Designing a minibinder against a DUF2267 domain-containing protein

The surface covered by the binder was mostly helical, with small and nonpolar side chains in the middle and charged ones around the rim. It belongs to a DUF2267 domain-containing protein from the Terrabacteria group. Every structure and binding effect described here was predicted by computer, and none was measured.

Target sequence: MQYEEFIEKVRDRTQSTPATAAIATASTLTTLGERVSGGEAEDLASQLPKELKGQLSGQPQENAGSFSIDEFFQRVARREGVSNQQAQEHAKAVIRVISEAVTGGELKDVQSQLPVEFAPLFG

Starting binder, 67 residues: SEEEVEELRRELLRAYEEHREEGYEGIWKVAVLASEKLDEIEADPEITRFVEALIEEMFREVRRRRQ

Predicted structure:
């Protein structure tokens, strides 16, 4: 799956614009990379469009940590400049498109390393 | 502050000019920068609309070059 198709799928799922979809994707992947790092994040990133890889793996650790699902959505909302409710919808759409782009259980491996409260993000 | 907002506009415009000919990779770089800057300041709706307009223009430019 190439970057253009990825963004089109996010746009369609959020009923938004290409720009909104691009910002939502960047914000969600940056936040996911801060929450999940190491080999699982790198494996997942290897199946994504080349443009997106860096945000998911190799992130500077200054913002990294074990934060709640509520903090996850708050970070996405701040990074997009949108409401918390919109950020939740956007982040879930981005994760859904990732699930369509990857194989081999890589997304499930990432999910298995997160607390149960994160289940809605992957649902 | 008004100074912080204006400095952000200049940074976004500079990134746009620097990356506008890099296709989708350029769009991604501007989107990443925008998300970082919106996180750093209390986002103003006017700035959010400005970011959206810049990135929409980048998408339009890429599509024109492929025609």
């Amino acid at each position: 799956m190439q970057y253009e198709e990825f963004i089109e799928k996010v746009r369609d799922r959020t009923q938004s614009t290409p720009a909104t979809a691009a910002i939502a994707t960047a914000s969600t992947l940056t936040t996911l990379g801060e929450r999940v790092s190491g080999g699982e994040a790198e494996d997942l990133a290897s199946q994504l469009p080349k443009e997106l890889k860096g945000q998911l793996s190799g992130q500077p650790q200054e913002n990294a940590g074990s934060f709640s699902i509520d903090e996850f959505f708050q970070r996405v909302a701040r990074r997009e400049g949108v409401s918390n409710q919109q950020a939740q919808e956007h982040a879930k759409a981005v994760i859904r498109v990732i699930s369509e782009a990857v194989t081999g259980g890589e997304l499930k491996d990432v999910q298995s390393q997160l607390p149960v409260e994160f289940a809605p993000l992957f649902g | 502050s008004e100074e912080e907002v204006e400095e952000l506009r200049r940074e976004l415009l500079r990134a746009y000019e620097e990356h506008r000919e890099e296709g989708y990779e350029g769009i991604w770089k501007v989107a990443v920068l925008a998300s970082e800057k919106l996180d750093e300041i209390e986002a103003d709706p006017e700035i959010t609309r400005f970011v959206e307009a810049l990135i929409e223009e980048m998408f339009r430019e890429v599509r024109r070059r492929r025609q």

The starting binder engaged the target mainly through its second and third helices. Its Trp28 lay among target Tyr3, Thr25, Ala26, Glu51, Leu52 and Gln55, while its Ile55 and Phe59 covered the stretch from target Pro18 to Ile23. Each mutant was made from, and compared with, the best design so far, called the incumbent. All mutations were in the binder.

1. Ala31→Val + Asp39→Ser changed two positions in the second helix. Ala31 had rested on target Ala22, and Asp39 had formed salt bridges with target Arg78 and Arg79. Predicted affinity was higher, and this mutant became the incumbent. Val31 reached Ile23 as well as Ala22, while Ser39 stayed against Arg79 without the salt bridges. Elsewhere, binder Phe59 traded target Ile7 for Ala19, and binder Leu38 and Val51 loosened from Glu80 and Ile23, respectively. Fuller nonpolar packing by valine may have helped, but neither mutation was tested alone.

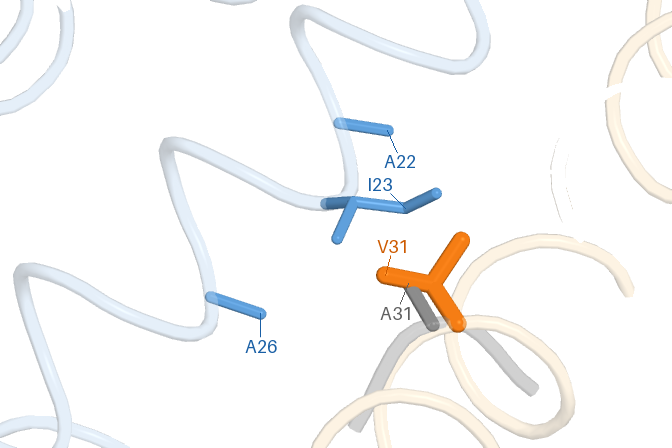
Ala31→Val beside target Ala22, Ile23 and Ala26, with the old side chain gray, the new one orange and the target's residues blue. These views use one predicted model apiece and draw its polar contacts as dashes; the text follows the consensus of the predictions, so the two can differ.

2. Met58→Gln altered a third-helix residue that had no lasting contact with the target. Predicted affinity was essentially unchanged, and the incumbent stayed. Glutamine made no regular contact either, which probably explains why the added polarity mattered little.

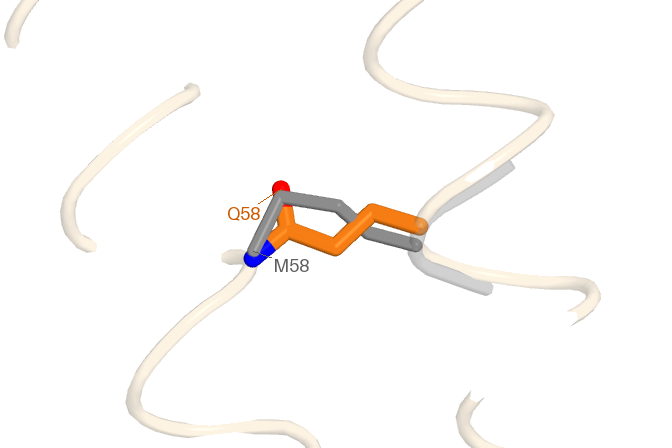
Met58→Gln, with no target residue near enough to be drawn.

3. Ile55→Asp placed a charge where the third helix had packed against target Ala19 and Ile23. Predicted affinity was far lower, and the mutant could not be placed reliably on the target. Aspartate would probably have to shed water against these nonpolar side chains, with no compensating charge from either.

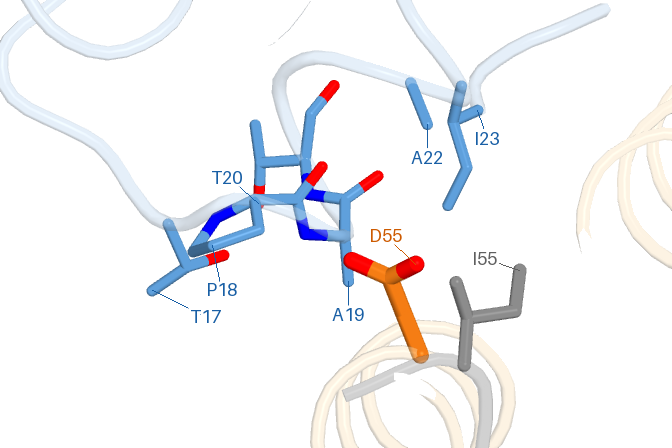
Ile55→Asp, laid onto the incumbent's pose near target Ala19, Thr20, Ala22 and Ile23.

4. Leu38→Lys changed a second-helix residue that only grazed target Arg78, Arg79, Glu80 and Gly81. The mutant had lower predicted affinity and was dropped. Lysine did form a hydrogen bond to the backbone of Glu80, but that may not have repaid the loss of leucine or the cost of a positive charge near the arginines.

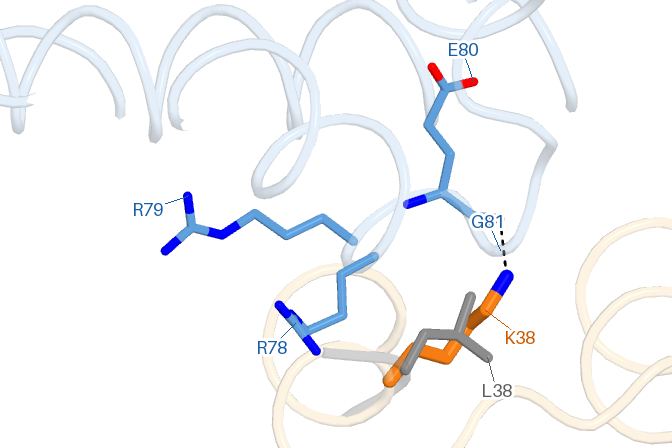
Leu38→Lys beside target Arg78, Arg79, Glu80 and Gly81.

5. Leu38→Val tried a shorter nonpolar side chain at the same lightly touching position. Predicted affinity came out lower. Valine brushed the same target residues, so the contacts did not explain the decline. Its branching close to the backbone generally suits a helix less well than leucine's shape does.

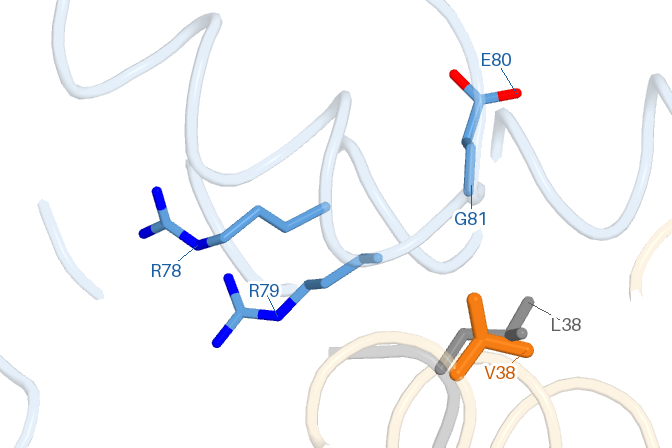
Leu38→Val next to target Arg78 through Gly81.

6. Leu38→His put a polar ring where leucine had skimmed target Arg78 through Gly81. The result was lower predicted affinity. Histidine packed against Arg79 and Glu80 and hydrogen-bonded to their backbone, but binder Ser39 lost touch with Arg79, and binder Phe59 with Ala19. The local gain may have come at the expense of the wider fit.

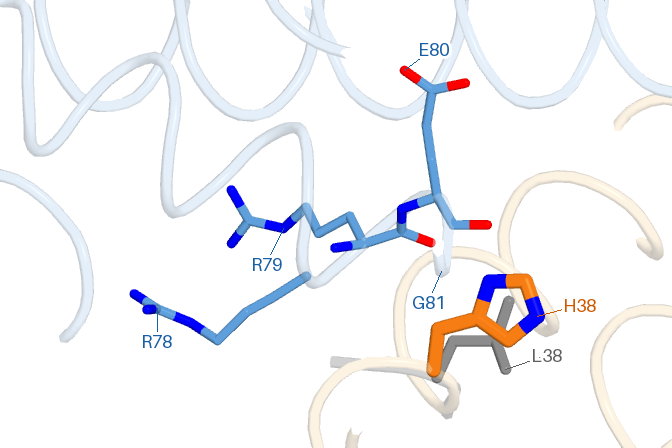
Leu38→His with target Arg78, Arg79, Glu80 and Gly81.

7. Tyr24→Thr + Glu56→Met changed both contacting helices. Tyr24 had packed against target Tyr3 and Glu4 and hydrogen-bonded to Glu4, while Glu56 had touched target Ala19 and hydrogen-bonded to its backbone. Predicted affinity rose, and both mutations were carried forward. Thr24 kept the packing, and Met56 lay across Pro18 and Ala19, although both hydrogen bonds were gone. Methionine plausibly suited that nonpolar patch better than glutamate, but the two contributions could not be separated.

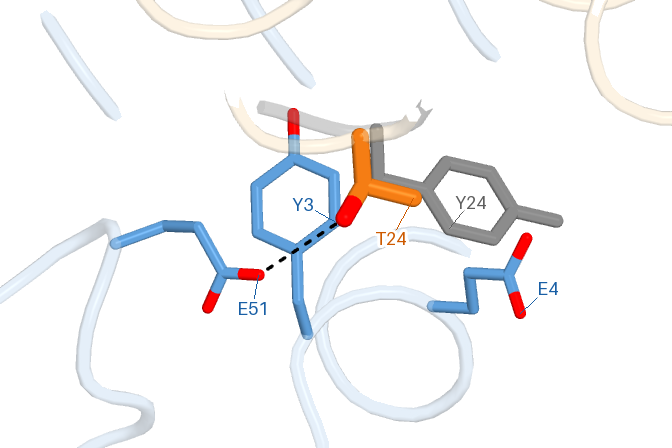
Tyr24→Thr near target Tyr3, Glu4 and Glu51.

8. Ile27→Val shortened a second-helix side chain that made only glancing contact with target Tyr3. Predicted affinity remained about level, so isoleucine was retained. Valine no longer touched the target consistently, suggesting that this marginal contact had contributed little.

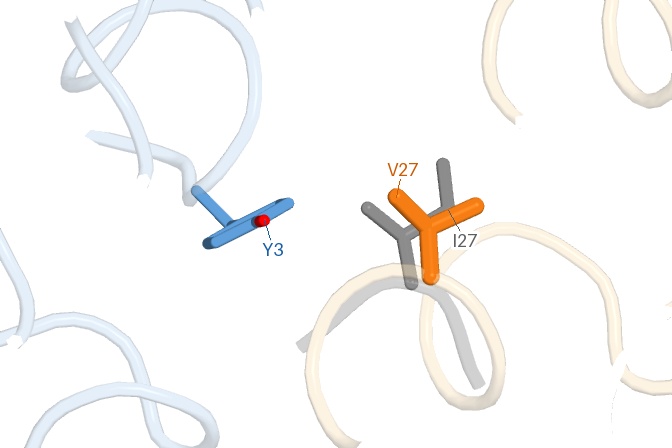
Ile27→Val near target Tyr3.

9. Thr24→Ser + Leu38→Asn removed nonpolar surface at two sites. Thr24 had rested on target Tyr3 and Glu4, and Leu38, in this incumbent, on target Glu80. Together the mutations gave lower predicted affinity. Ser24 kept Tyr3 and exchanged packing on Glu4 for a hydrogen bond. Asn38 leaned on Arg79 and hydrogen-bonded to the backbone of Arg79 and Glu80. The new bonds may have been worth little at a rim where water competes for them, though either mutation could have caused the decline.

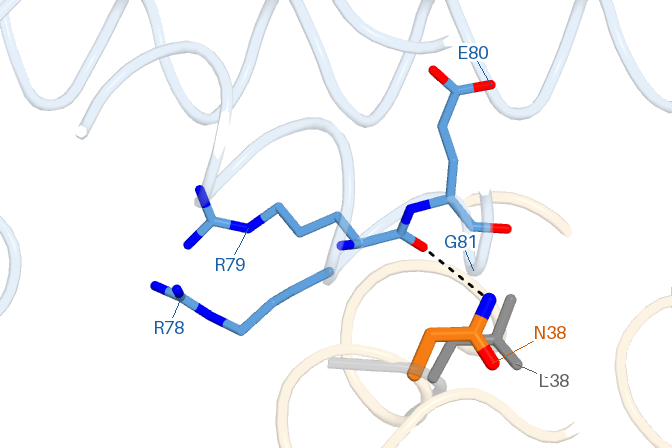
Leu38→Asn alongside target Arg78 through Gly81.

10. Ser39→Asp + Glu57→Phe restored the original aspartate and added an aromatic ring to the third helix. Ser39 had lain against target Arg78 and Arg79, whereas Glu57 had no regular target partner. Predicted affinity fell sharply, and no dependable binding arrangement emerged. Aspartate had been accommodated in the starting design, which cast some suspicion on Phe57, but the cause was not isolated.

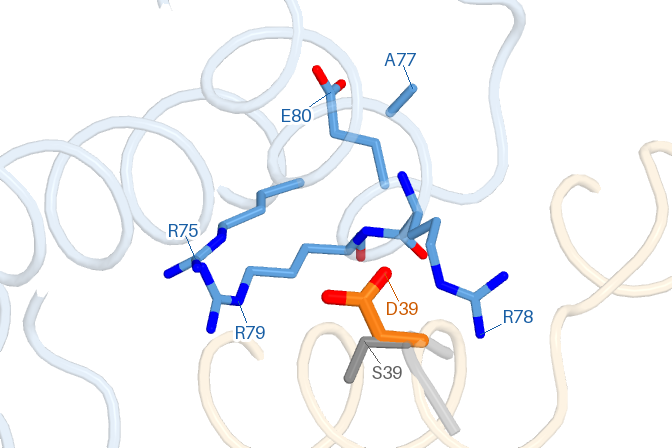
Ser39→Asp, laid onto the incumbent's pose near target Arg75, Arg78, Arg79 and Glu80.

11. Ala34→Val + Glu52→Ala enlarged one side chain and trimmed another. Ala34, in the second helix, had just reached target Arg79, and Glu52, in the third, had hydrogen-bonded to target Thr17 and Thr20. This mutant's predicted affinity was much lower, and its position on the target was uncertain. Alanine could not make the threonine hydrogen bonds, and valine may also have crowded its surroundings.

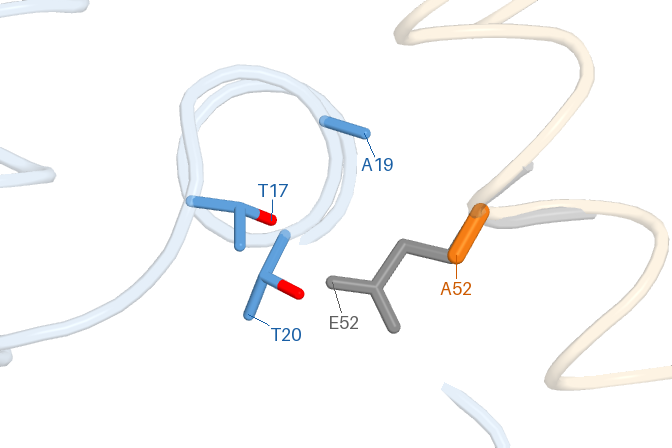
Glu52→Ala, laid onto the incumbent's pose near target Thr17, Ala19 and Thr20.

12. Leu38→Arg replaced the leucine resting on target Glu80 with a long, positively charged side chain. Predicted affinity was lower. Arginine packed against Arg79 and formed no salt bridge with Glu80, while binder Glu52 gained packing against Thr17. Like charges may have added a penalty, but uncharged valine and histidine had also fallen short, so the loss of leucine itself was the simpler explanation.

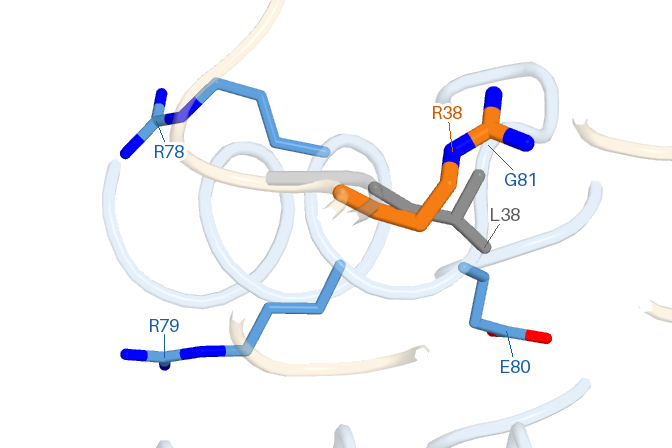
Leu38→Arg beside target Arg78, Arg79, Glu80 and Gly81.

13. Val31→Lys introduced a charge where valine had packed against target Ala22 and Ile23. A large drop in predicted affinity followed, with no trustworthy model of the complex. This central, nonpolar site had accepted alanine and valine, and lysine was probably both too long and too costly to bury.

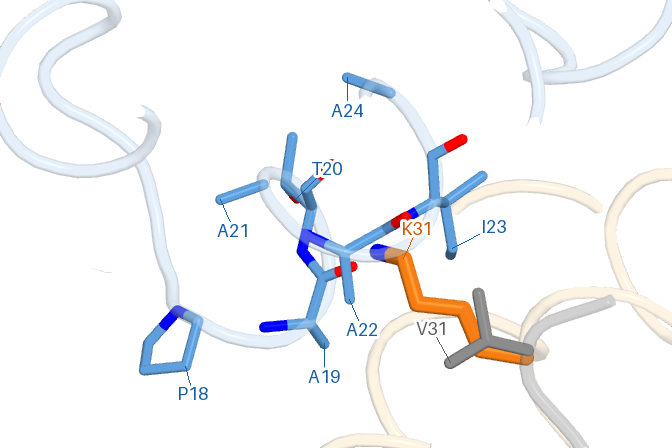
Val31→Lys, laid onto the incumbent's pose near target Ala19, Ala22 and Ile23.

14. Thr24→Tyr + Leu38→Trp put aromatic rings at both ends of the second helix's contact surface. Thr24 had touched target Tyr3 and Glu4, and Leu38 had touched target Glu80. Predicted affinity was far lower, and the binding mode could not be established. Earlier incumbents had carried Tyr24, so the bulky tryptophan was the likelier cause, although this pair alone could not show it.

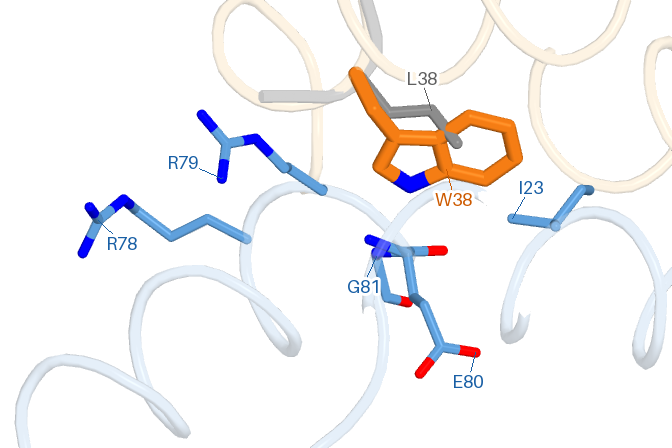
Leu38→Trp near target Ile23 and Arg78 through Gly81.

15. Ser35→Phe + Glu52→Gly replaced two hydrogen-bonding residues. Ser35, in the second helix, had bonded to target Ser27, and Glu52 to target Thr17 and Thr20. The pair lowered predicted affinity greatly and left the binder without a well-defined placement. Neither new side chain could supply those bonds. Phenylalanine may also have been too large, and glycine tends to weaken helices, so several causes were possible.

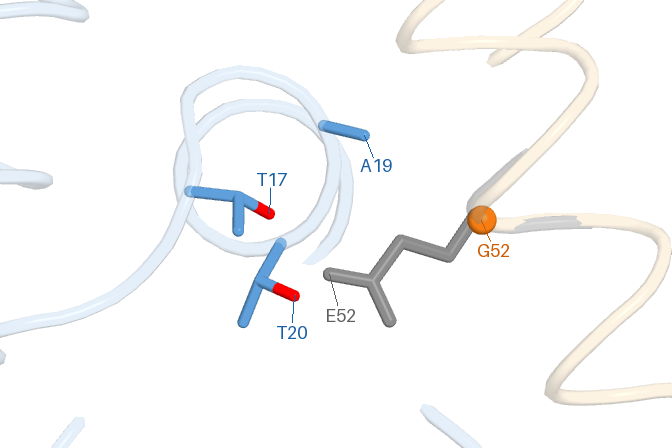
Glu52→Gly, laid onto the incumbent's pose near target Thr17, Ala19 and Thr20.

16. Phe50→Trp enlarged a third-helix aromatic residue that made no persistent contact with the target. Predicted affinity was higher, making this mutant the incumbent. Trp50 did not engage the target either, but binder Thr48 now packed against target Gly81. The effect was probably indirect, perhaps through a small adjustment in how the binder's helices sat together.

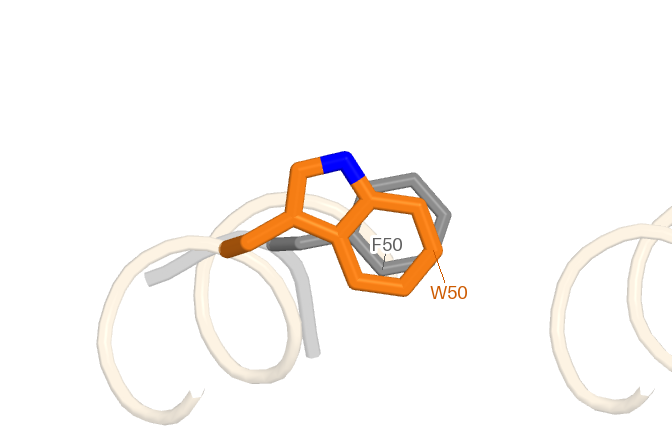
Phe50→Trp, with no target residue close enough to be shown.

17. Glu52→Ser shortened the side chain that, in this incumbent, hydrogen-bonded to target Thr20. Predicted affinity dropped steeply, and no credible bound arrangement was found. Serine can form hydrogen bonds but lacks glutamate's reach and charge. This single mutation suggested that losing Glu52 could also have accounted for much of the decline in mutants 11 and 15.

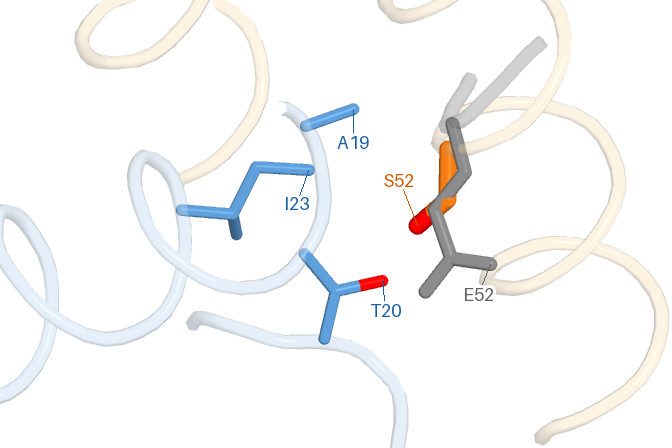
Glu52→Ser, laid onto the incumbent's pose near target Ala19, Thr20 and Ile23.

18. Leu38→Trp was tried alone, replacing a leucine that now made only faint contact with target Arg78 through Gly81. Predicted affinity was much lower. Tryptophan packed against Glu80 and Gly81, and binder Thr24 gained a hydrogen bond to target Glu51. However, binder Thr48 lost its packing and backbone hydrogen bond with Gly81, and binder Phe59 lost Ala19. The large ring seemed to claim the loop at the expense of the existing fit.

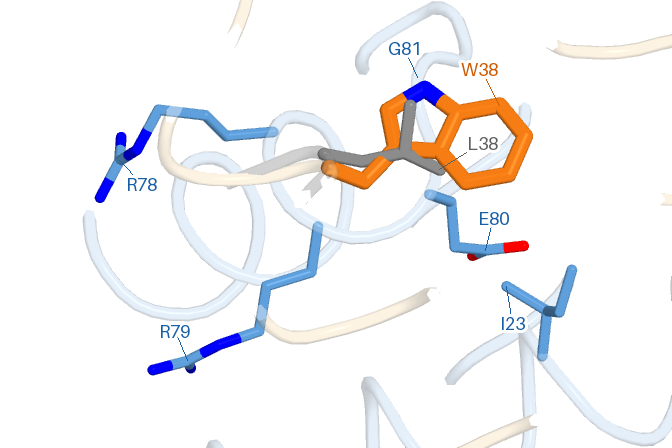
Leu38→Trp with target Ile23, Arg78, Arg79, Glu80 and Gly81.

The best design overall was mutant 16, carrying Tyr24→Thr + Ala31→Val + Asp39→Ser + Phe50→Trp + Glu56→Met. Its predicted affinity was far higher than that of the starting binder, and its interface was modelled with confidence.

Final binder: SEEEVEELRRELLRAYEEHREEGTEGIWKVVVLASEKLSEIEADPEITRWVEALIMEMFREVRRRRQ

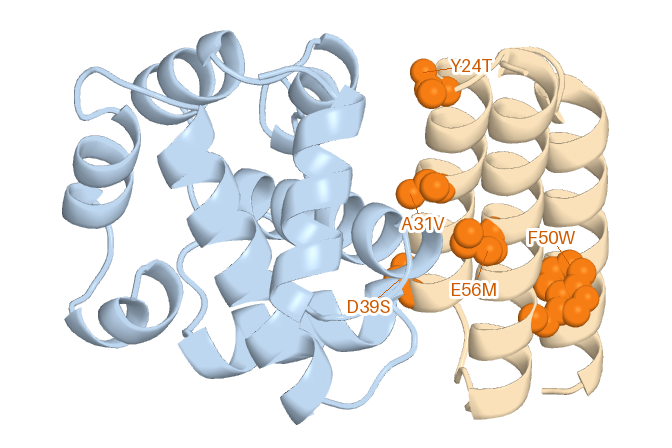
The whole final complex, with the target pale blue, the binder pale orange and the side chains that differ from the start as orange spheres.

For this target, the predictions favored nonpolar cover over Pro18, Ala19, Ala22 and Ile23, supplied by binder Val31, Ile55, Met56 and Phe59. They also favored glutamate at binder position 52, reaching target Thr20. Binder Trp28 provided broad aromatic packing and a hydrogen bond to the backbone of target Glu51, and binder Arg66 paired with target Glu4, although neither was tested by mutation.

Around that core, the best model had small polar side chains: binder Thr24 against target Tyr3 and Glu4, Ser35 against Ser27, Ser39 against Arg79 and Thr48 against Gly81. Away from direct contact, tryptophan was favored over phenylalanine at binder position 50. Leucine was preferred to every replacement tried at binder position 38, even those that added hydrogen bonds. The predictions argued against a charge at binder position 31 or 55, a shorter side chain at 52 and a bulky ring at 38.